How does an antibody grip a surface where oily and charged groups share the same patch? The site on this HAD family hydrolase from Burkholderiaceae combines a proline-rich loop, exposed backbone and helices bearing tyrosines and charges of both signs. A binder has to cover the nonpolar parts while finding partners for the polar groups it shields from water.

The target sequence is: MSIKGILFDAYGTLCDIRDKRRPFAKLVQASPDRQRARDLVMTRPFDLREAAREFDVDGVDLDVLEDDLAAELASIELFEEVSEVLKHLRAGGLRLGVVSNLAQPYAEPLLRLLPFDLDAYAWSFSVGSLKPDSAIFTAALDMLDLSPDEILMVGDTFDADYEGARKSGMHALHLDREGVSERPVPTIMTLRKLTDYAPG

The starting antibody Fv is: VH: QVQLQESGPGLVKPSQTLSLTCSFSGFSSSLSSLDVGWIRQPSGKGLEWLAYIDADDNKLYNPSLKSRLTISKDTSKNQVSLKITSVTAADTAVYFCARVKITGIGYWGQGTLVTVSS VL: DIQMTQSTSSLSASVGDRVTITCRASQRIDNYLAWYQQKPGKAVKLLIYYASRLQSGVPSRFSGSGSGTDYTLTISSLQQEDFATYFCQQNFSNPRTFGQGTKLEIK

In silico complex, binder last:
Amino acid sequence: MSIKGILFDAYGTLCDIRDKRRPFAKLVQASPDRQRARDLVMTRPFDLREAAREFDVDGVDLDVLEDDLAAELASIELFEEVSEVLKHLRAGGLRLGVVSNLAQPYAEPLLRLLPFDLDAYAWSFSVGSLKPDSAIFTAALDMLDLSPDEILMVGDTFDADYEGARKSGMHALHLDREGVSERPVPTIMTLRKLTDYAPG
Amino acid sequence: QVQLQESGPGLVKPSQTLSLTCSFSGFSSSLSSLDVGWIRQPSGKGLEWLAYIDADDNKLYNPSLKSRLTISKDTSKNQVSLKITSVTAADTAVYFCARVKITGIGYWGQGTLVTVSS
Amino acid sequence: DIQMTQSTSSLSASVGDRVTITCRASQRIDNYLAWYQQKPGKAVKLLIYYASRLQSGVPSRFSGSGSGTDYTLTISSLQQEDFATYFCQQNFSNPRTFGQGTKLEIK
């Protein structure tokens, strides 16, 4: 049994927001029914204004929130090793994909930063499901055309990524870029360590 | 090409500090970033994991021995050292250094015998 | 600490035999399991990493399998040079504990 594919979390794993303004969080906080807004903001394909209408938000300046969103999206950068590691893994014949809990506007900026088009993108807003739920992992499996036991999931959120992938029958590896926590599982601080799983 | 060599005192008296050195070659310290571990094997017994140090100087110790162990790295000499304080006869063993990966121990040194005897 | 149990401490076999050595962990280890070969006077040699991955330079007659808590090393056709002691080791949590070993002897 060998690993034939790798799934990555997006934000915190492949890329980072350098100028955090949290416009969707502000929108959710301003919603009359905050719990409903939290449940839907990443499971429906909303832009900012569509979310504001769906959540019945009044009393915020949507132009300010749009400026905040534009600033956040412009500040997104890949972590320094990501391009090099992705190129190496693809050259090794691995299929590569993303599984991410995110609001719709954050998908395209990541795609522009990637060094090449990956084999799968399972976005929570597109699937209608969040990690660690099985549906989003099943969607990624279908896109990769691989079985769970052939896939390694790598992400920085232990419950959503590591435990979610394990419950779906995938291999998993925890990423802690700060290196400050002890986990009961193997942990890496950089994606460069993925060569420990490659034949060479 | 890749070589790890343990160096130790051979004989140490009880209550003293045992010092071990692992020298390694065939690696670029800036690019190949070595994770190094120490394992020991008492005569006629199984293998016991002792300590680990990664390229970023993060250290991890066997909890049962942690109060007595110190691991350190000298990148200018391509050396990793292990110290064990307050040794007893129970510390008599062959000591190995090794190149460690998250999935297993890829390369082991030949081992060096240390005897603790009065 | 995760205990690694190799239920058989010694095993006799002949050249050409298929040999299976088992290892059980006291809790799940998510395939973070390695197999090593030790011979007197020789360096310990990694055979299998991540439960089933063959280390470079190791003959293909060696294979690993298993999941969860139960893992096996298989030698499909035993050779003269394979008589040695075999250890499993979990790499899931600190300390990285070893099984007690299984000595494979000529029958």
């Amino acid at each position: 049994m060998s690993i034939k594919g790798i799934l990555f979390d997006a934000y915190g794993t492949l890329c980072d927001i350098r100028d955090k303004r949290r416009p969707f969080a502000k929108l959710v906080q301003a919603s009359p029914d905050r719990q409903r807004a939290r449940d839907l903001v990443m499971t429906r394909p909303f832009d900012l204004r569509e979310a504001a209408r769906e959540f019945d938000v009044d009393g915020v300046d949507l132009d300010v929130l749009e400026d905040d969103l534009a600033a956040e999206l412009a500040s997104i950068e890949l972590f320094e090793e990501v391009s090099e590691v992705l190129k190496h893994l693809r050259a090794g014949g691995l299929r590569l994909g993303v599984v991410s809990n995110l609001a719709q506007p954050y998908a395209e900026p990541l795609l522009r930063l990637l060094p090449f088009d990956l084999d799968a993108y399972a976005w929570s807003f597109s699937v209608g499901s969040l990690k660690p739920d099985s549906a989003i992992f099943t969607a990624a499996l279908d896109m990769l055309d691989l079985s769970p036991d052939e896939i390694l999931m790598v992400g920085d959120t232990f419950d959503a990524d590591y435990e979610g992938a394990r419950k779906s029958g995938m291999h998993a590896l925890h990423l802690d870029r700060e290196g400050v926590s002890e986990r009961p599982v193997p942990t890496i601080m950089t994606l460069r360590k993925l060569t420990d799983y490659a034949p060479g | 090409q890749v070589q790890l060599q343990e160096s130790g005192p051979g004989l140490v008296k009880p209550s003293q500090t045992l010092s071990l050195t692992c020298s390694f070659s065939g690696f670029s310290s800036s690019l190949s970033s070595l994770d190094v571990g120490w394992i020991r094997q008492p005569s006629g017994k199984g293998l016991e994991w002792l300590a680990y140090i990664d390229a970023d100087d993060n250290k991890l110790y066997n909890p049962s021995l942690k109060s007595r162990l110190t691991i350190s790295k000298d990148t200018s000499k391509n050396q990793v050292s292990l110290k064990i304080t307050s040794v007893t006869a129970a510390d008599t063993a062959v000591y190995f250094c090794a190149r460690v990966k998250i999935t297993g121990i890829g390369y082991w040194g030949q081992g060096t015998l240390v005897t603790v005897s009065s | 600490d995760i205990q690694m149990t190799q239920s058989t401490s010694s095993l006799s076999a002949s050249v050409g035999d298929r040999v299976t050595i088992t290892c059980r962990a006291s809790q799940r280890i998510d395939n973070y399991l390695a197999w090593y070969q030790q011979k007197p006077g020789k360096a310990v040699k990694l055979l299998i990493y991540y439960a089933s991955r063959l280390q470079s330079g190791v003959p293909s007659r060696f294979s690993g399998s298993g999941s969860g808590t139960d893992y096996t090393l298989t030698i499909s056709s035993l050779q003269q040079e394979d008589f040695a002691t075999y250890f499993c080791q979990q790499n899931f949590s600190n300390p990285r504990t070893f099984g007690q070993g299984t000595k494979l002897e000529i029958k």

Every structure here comes from a model, and every effect on binding is computed from those structures rather than measured. Numbering runs sequentially along each chain, without an antibody numbering scheme. Binder residues are marked VH or VL, and unmarked residues belong to the target. Each step mutates the template, the best design so far.

## Step 1: VL 53

What follows from R to N at position 53 of VL, in CDR-L2? Predicted binding is much stronger, and this design becomes the template. The arginine hydrogen-bonds to the backbone of Y197, whereas the shorter, neutral asparagine only grazes M1. VH I102 also loses its packing against L173. These contacts do not explain the gain.

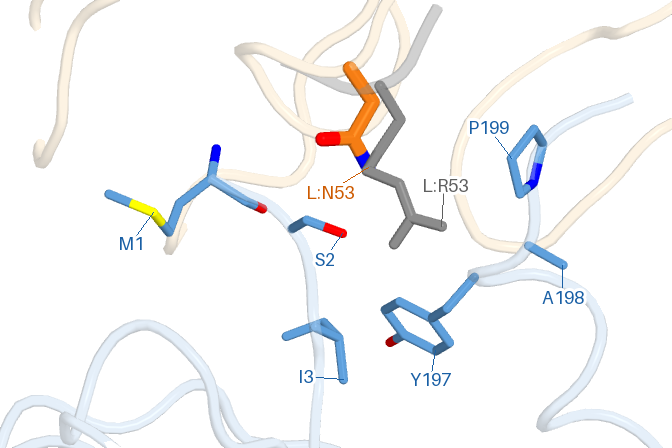
R to N at VL position 53 near M1 and Y197, with the old side chain gray, the new one orange and target residues blue. In every panel, a dashed line is a polar contact in that particular model; the discussion ignores those that don't recur across predictions.

## Step 2: VL 30

How does D to E at position 30 of VL, in CDR-L1, fare? It is predicted to impair binding severely. The aspartate hydrogen-bonds to Y162 and lies against R166, forming a salt bridge. Glutamate keeps only the bridge, and the pose shifts, separating VL R28 from E163, VL Y32 from its packing on Y197 and VL F92 from P184. Since the charge is unchanged, the extra methylene is the likely problem.

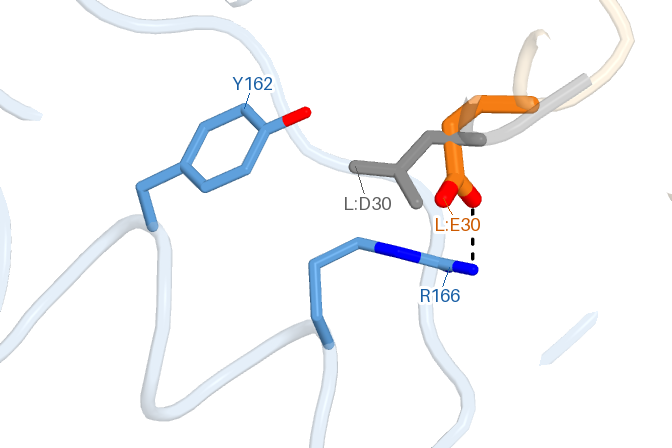
D to E at VL position 30, with Y162 and R166.

## Step 3: VL 31

What does N to S at position 31 of VL, in CDR-L1, do? The mutation is predicted to be tolerated, with about the same binding, and the template stays. Either small polar side chain merely brushes H171, so there seems to be little at stake.

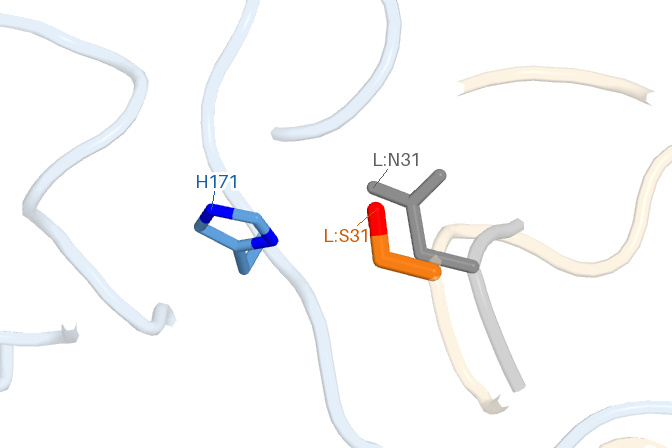
N to S at VL position 31, beside H171.

## Step 4: VL 56 and 92

What happens when VL takes S to A at position 56 in CDR-L2 and F to D at position 92 in CDR-L3? Predicted binding is much weaker, and the complex cannot be modelled reliably. In the template, VL S56 has no lasting target contact, while VL F92 covers P184, V185 and P186. A carboxylate would suit that nonpolar loop poorly, although this step cannot separate the mutations.

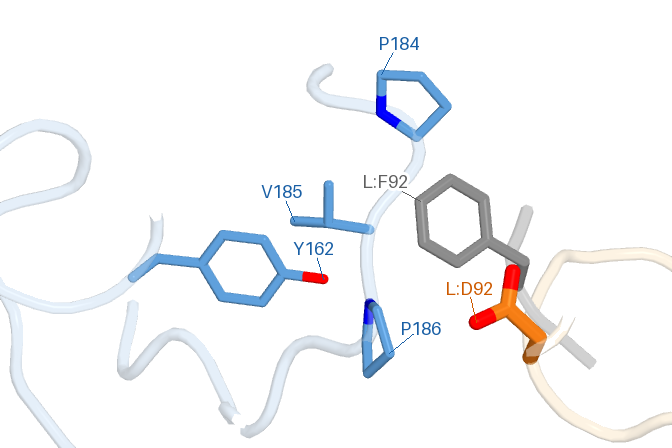
F to D at VL position 92, with P184, V185 and P186.

## Step 5: VL 30

What is the effect of D to Y at position 30 of VL? It is predicted to be highly damaging. No dependable binding arrangement emerges, so the new contacts are unknown. A bulky, neutral ring cannot reproduce the aspartate's salt bridge with R166, and it may crowd Y162.

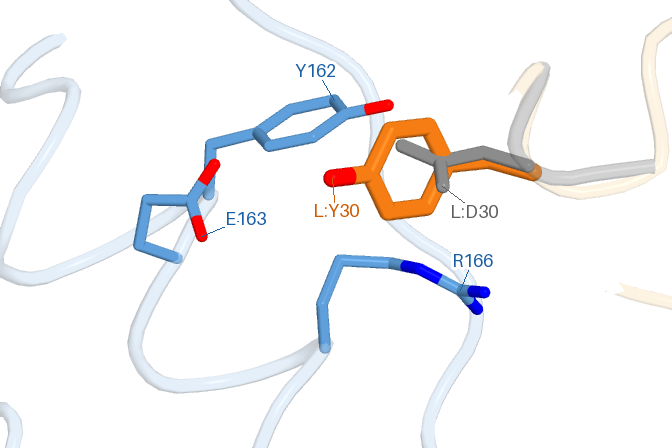
D to Y at VL position 30, laid onto the template's pose near Y162, E163 and R166.

## Step 6: VL 30

And D to T at position 30 of VL? This variant is predicted to bind far more weakly, with its placement on the target uncertain. Threonine is compact and can form hydrogen bonds, but it lacks the charge that pairs aspartate with R166. Being small and polar is apparently not enough.

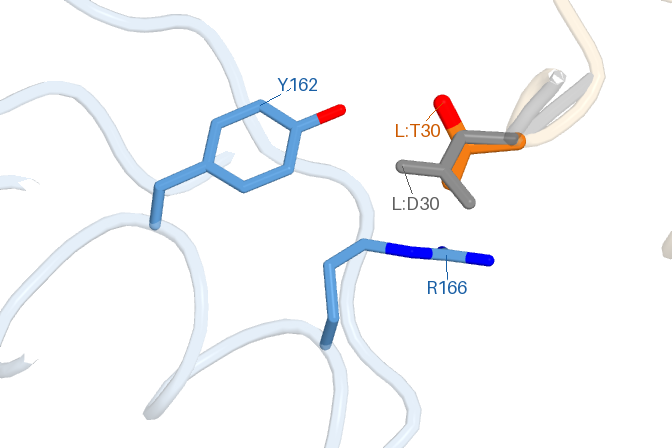
D to T at VL position 30, laid onto the template's pose beside Y162 and R166.

## Step 7: VL 32

What comes of Y to F at position 32 of VL, in CDR-L1? Predicted binding is far weaker. The tyrosine hydrogen-bonds to the A172 backbone and to Y197 while resting against P186 and Y197. Phenylalanine contacts L173 and P186 but makes no hydrogen bonds, and VH T103 loses its bond to the D196 backbone. The hydroxyl probably anchors the ring among the target's polar groups.

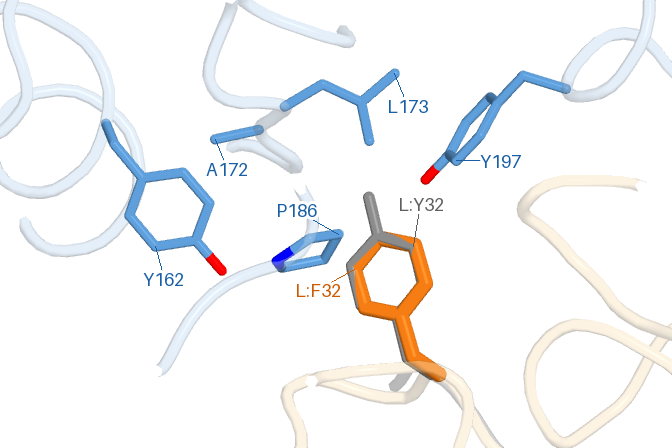
Y to F at VL position 32, among A172, L173, P186 and Y197.

## Step 8: VL 28

How does R to H at position 28 of VL, in CDR-L1, compare? Predicted binding is essentially unchanged, and the template keeps arginine. Histidine gives up the salt bridge with E163 and finds no stable partner. VH I102 regains L173, while the hydrogen bonds from VL D30 to Y162 and VL Y32 to A172 disappear, along with VL Y50's packing against H171. The bridge seems dispensable, but the contacts do not explain why the combined losses cost so little.

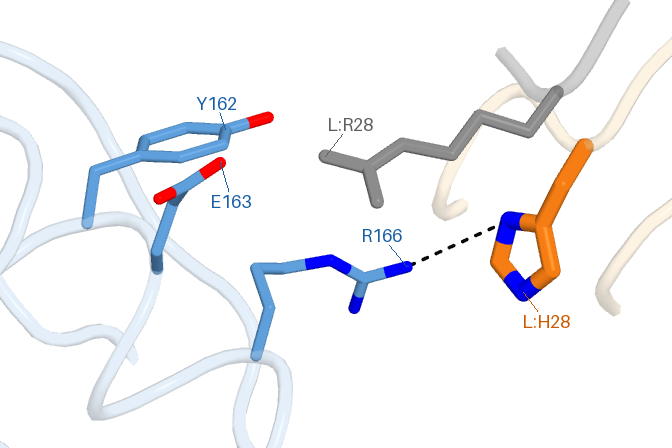
R to H at VL position 28, near Y162, E163 and R166.

## Step 9: VH 29 and VL 30

What results from S to L at position 29 of VH, in CDR-H1, together with D to E at position 30 of VL? The pair is predicted to impair binding. VH position 29 makes no consistent target contact in either form. The glutamate preserves the aspartate's interactions with Y162 and R166, but in a shifted pose.

Salt bridges form from VH D54 to K193 and VH D56 to R192. Meanwhile VL R28 loses E163, VL Y32 stops packing against Y197, and VH T103 loses its bond to the D196 backbone. The longer acid may displace the rest of the interface, though it is not tested alone here.

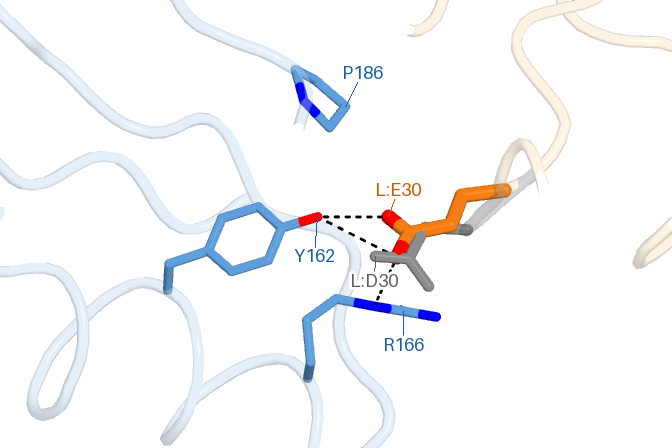
D to E at VL position 30, with Y162, R166 and P186.

## Step 10: VL 32

Where does Y to S at position 32 of VL lead? It is predicted to be very damaging, and the model finds no convincing pose. Serine retains a hydroxyl, but is presumably too short to reach A172 and Y197 as tyrosine does, and it has no ring to lay against P186.

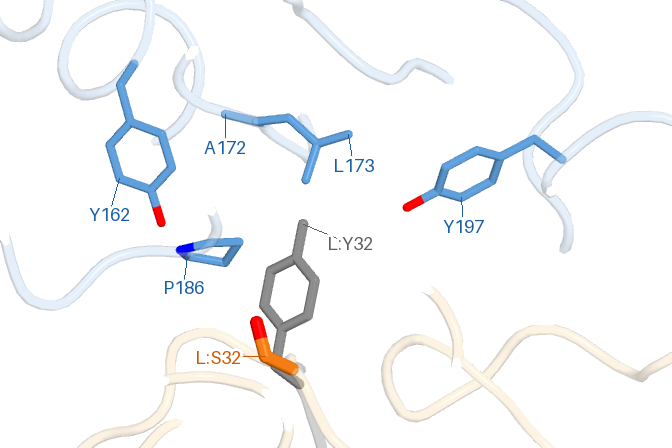
Y to S at VL position 32, with A172, P186 and Y197.

## Step 11: VL 50

What about Y to V at position 50 of VL, in CDR-L2? This mutation is predicted to improve binding and joins the template. Valine gives up the tyrosine's hydrogen bond to H171 but still packs against H171 and Y197. VL N31 now meets H171, VH I102 trades packing on D196 for L173 and K193, and VL Y32 loses its packing against Y197. The smaller side chain may let neighbouring loops settle more favorably.

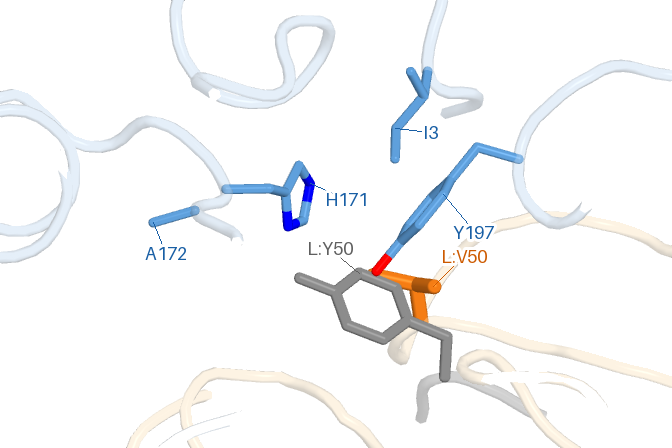
Y to V at VL position 50, beside H171 and Y197.

## Step 12: VL 30

How does the new template respond to D to E at position 30 of VL? Predicted binding is much weaker. Aspartate nestles against Y162 and R166 with its hydrogen bond and salt bridge intact, whereas the glutamate variant cannot be placed with confidence. Side-chain length again seems to matter.

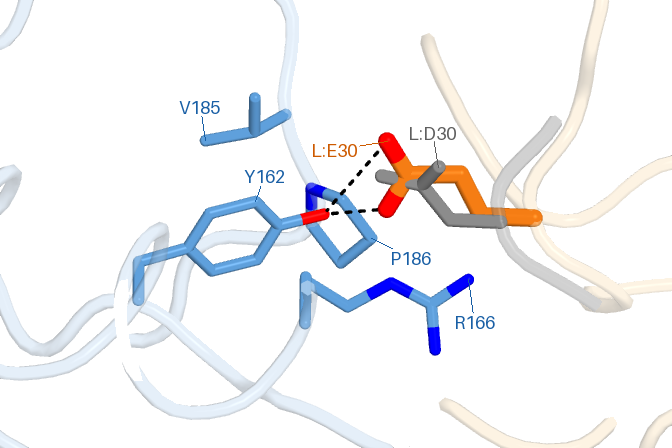
D to E at VL position 30, near Y162, R166, V185 and P186.

## Step 13: VL 92

What does F to S at position 92 of VL change? The design is predicted to bind much more weakly. Serine only skims P184, V185 and P186, which the phenyl ring covers. VL N31 and VL V50 lose H171, and VL N53 loses its packing on S2, although VH I102 gains packing on D196 and VL Y32 on L173. This single mutation suggests that the proline-rich loop needs a broad nonpolar partner.

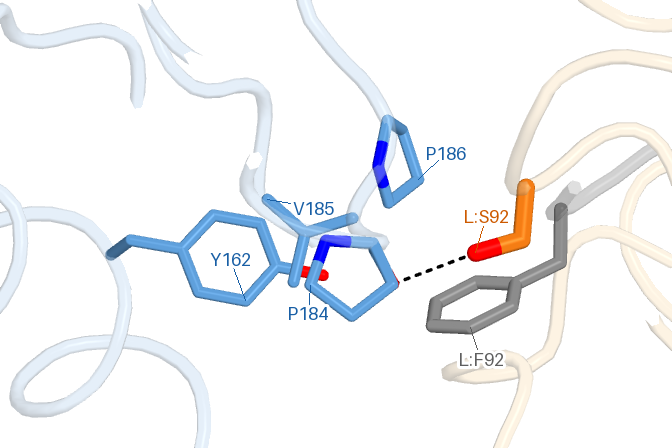
F to S at VL position 92, with P184, V185 and P186.

## Step 14: VL 30 and 32

How do D to E at position 30 and Y to W at position 32 of VL act together? They are predicted to impair binding greatly, leaving no trustworthy pose. Tryptophan is larger than tyrosine and lacks its hydroxyl for bonding to A172 and Y197. Its own effect is unknown, however, because the glutamate alone is already predicted to be highly damaging.

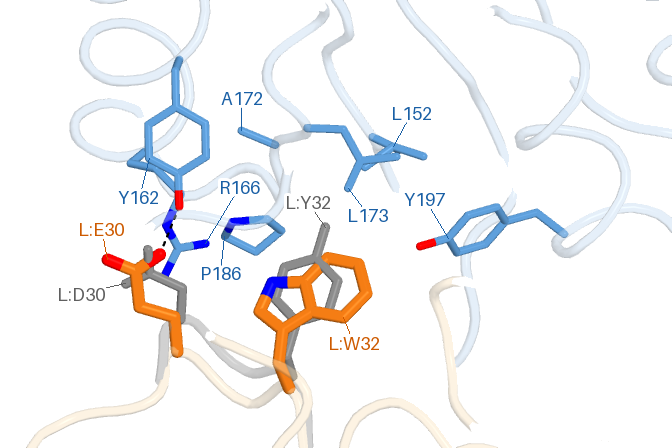
D to E at VL position 30 and Y to W at VL position 32, among Y162, R166, A172 and Y197.

## Step 15: VH 55 and 102

What if VH takes A to L at position 55 in CDR-H2 and I to V at position 102 in CDR-H3? The pair is predicted to be advantageous, and both enter the template. Leucine packs against K193, which alanine scarcely reaches, plausibly using the lysine's hydrocarbon stem. Valine keeps the backbone hydrogen bond to D196 and the packing on Y197, but drops isoleucine's contacts with L173, I188 and K193. Neither mutation can be credited separately.

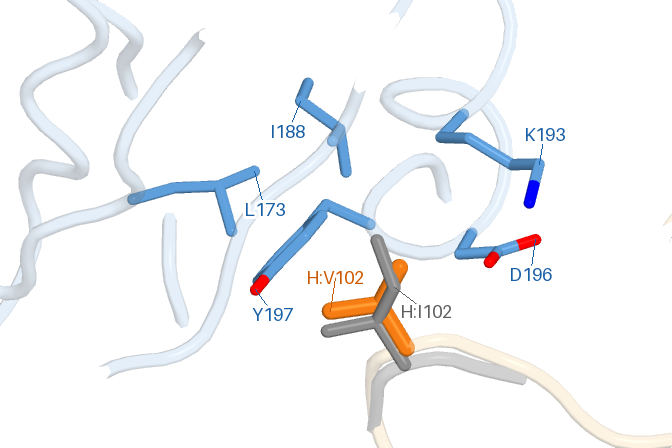
I to V at VH position 102, with L173, I188, K193, D196 and Y197.

## Step 16: VH 31

What is the result of L to G at position 31 of VH, in CDR-H1? Predicted binding is weaker. The leucine has no persistent target contact, and glycine only grazes E84. Salt bridges appear from VH D54 to K193 and VH R99 to D196, but VH L55 leaves K193, and VL N31 and VL V50 leave H171. Leucine may support a loop shape that flexible glycine cannot hold.

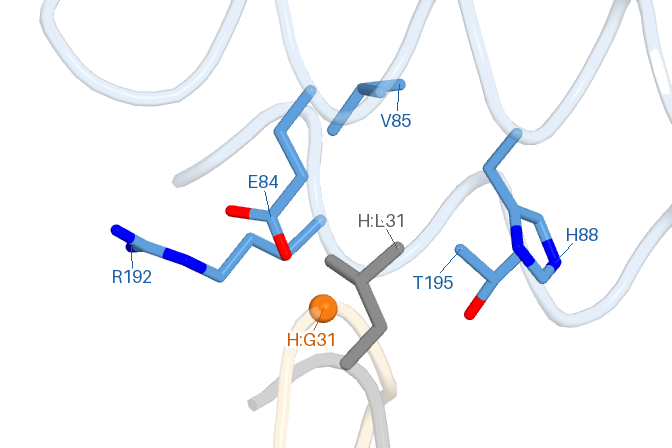
L to G at VH position 31, near E84, H88 and R192.

## Step 17: VH 103

How does T to I at position 103 of VH, in CDR-H3, turn out? The variant is predicted to bind far more weakly. Both residues rest against Y197. VH D35 gains packing on K193 and VH R99 bridges to D196, while VL N31 loses H171 and VL S52 loses its hydrogen bond to the M1 backbone. Added bulk or the missing hydroxyl may disturb the fit, but the contacts do not account for so large a loss.

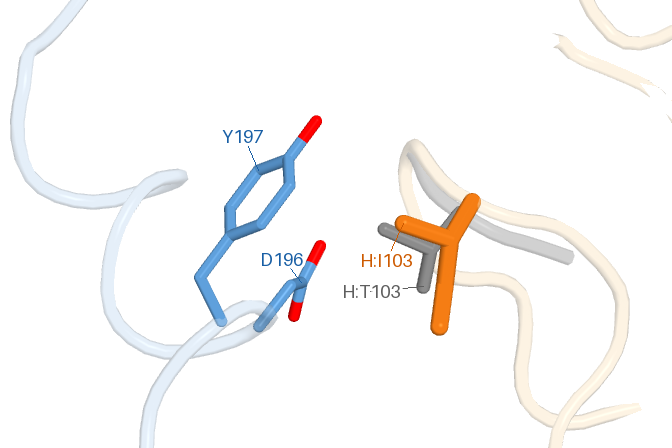
T to I at VH position 103, beside D196 and Y197.

## What this target wants

The best design is the template from step 15, with predicted binding far stronger than at the start and a confidently modelled interface. In VL it carries R to N at position 53 and Y to V at position 50. In VH it carries A to L at position 55 and I to V at position 102.

Its sequence is: VH: QVQLQESGPGLVKPSQTLSLTCSFSGFSSSLSSLDVGWIRQPSGKGLEWLAYIDLDDNKLYNPSLKSRLTISKDTSKNQVSLKITSVTAADTAVYFCARVKVTGIGYWGQGTLVTVSS VL: DIQMTQSTSSLSASVGDRVTITCRASQRIDNYLAWYQQKPGKAVKLLIYVASNLQSGVPSRFSGSGSGTDYTLTISSLQQEDFATYFCQQNFSNPRTFGQGTKLEIK

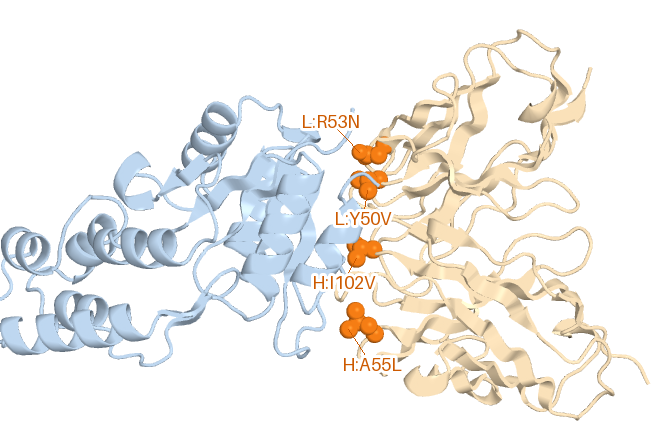
The final complex, with the target pale blue, the binder pale orange and side chains that differ from the start as orange spheres.

The predictions favor a short acid at VL 30 for Y162 and R166, a tyrosine at VL 32 whose ring meets P186 and whose hydroxyl can reach A172 and Y197, and a broad nonpolar side chain at VL 92 over P184 to P186. Against Y197, they prefer threonine to isoleucine at VH 103.

Around these positions, they favor compact residues in CDR-L2: valine at VL 50 against H171, and asparagine at VL 53, which in the final model packs against S2 and hydrogen-bonds to the I3 backbone. VH L55 and VH V102 are favored as a pair along K193, D196 and Y197. The salt bridge from VH D35 to K193 is present at the start and end, but is untested. VL 28 and VL 31 each tolerate the substitution tried.

The predictions argue against lengthening or neutralizing VL D30, removing the hydroxyl or ring of VL Y32, putting a small polar residue at VL 92, or placing glycine at VH 31. Extra salt bridges elsewhere do not ensure stronger predicted binding; on this site, side-chain reach and fit appear to matter more.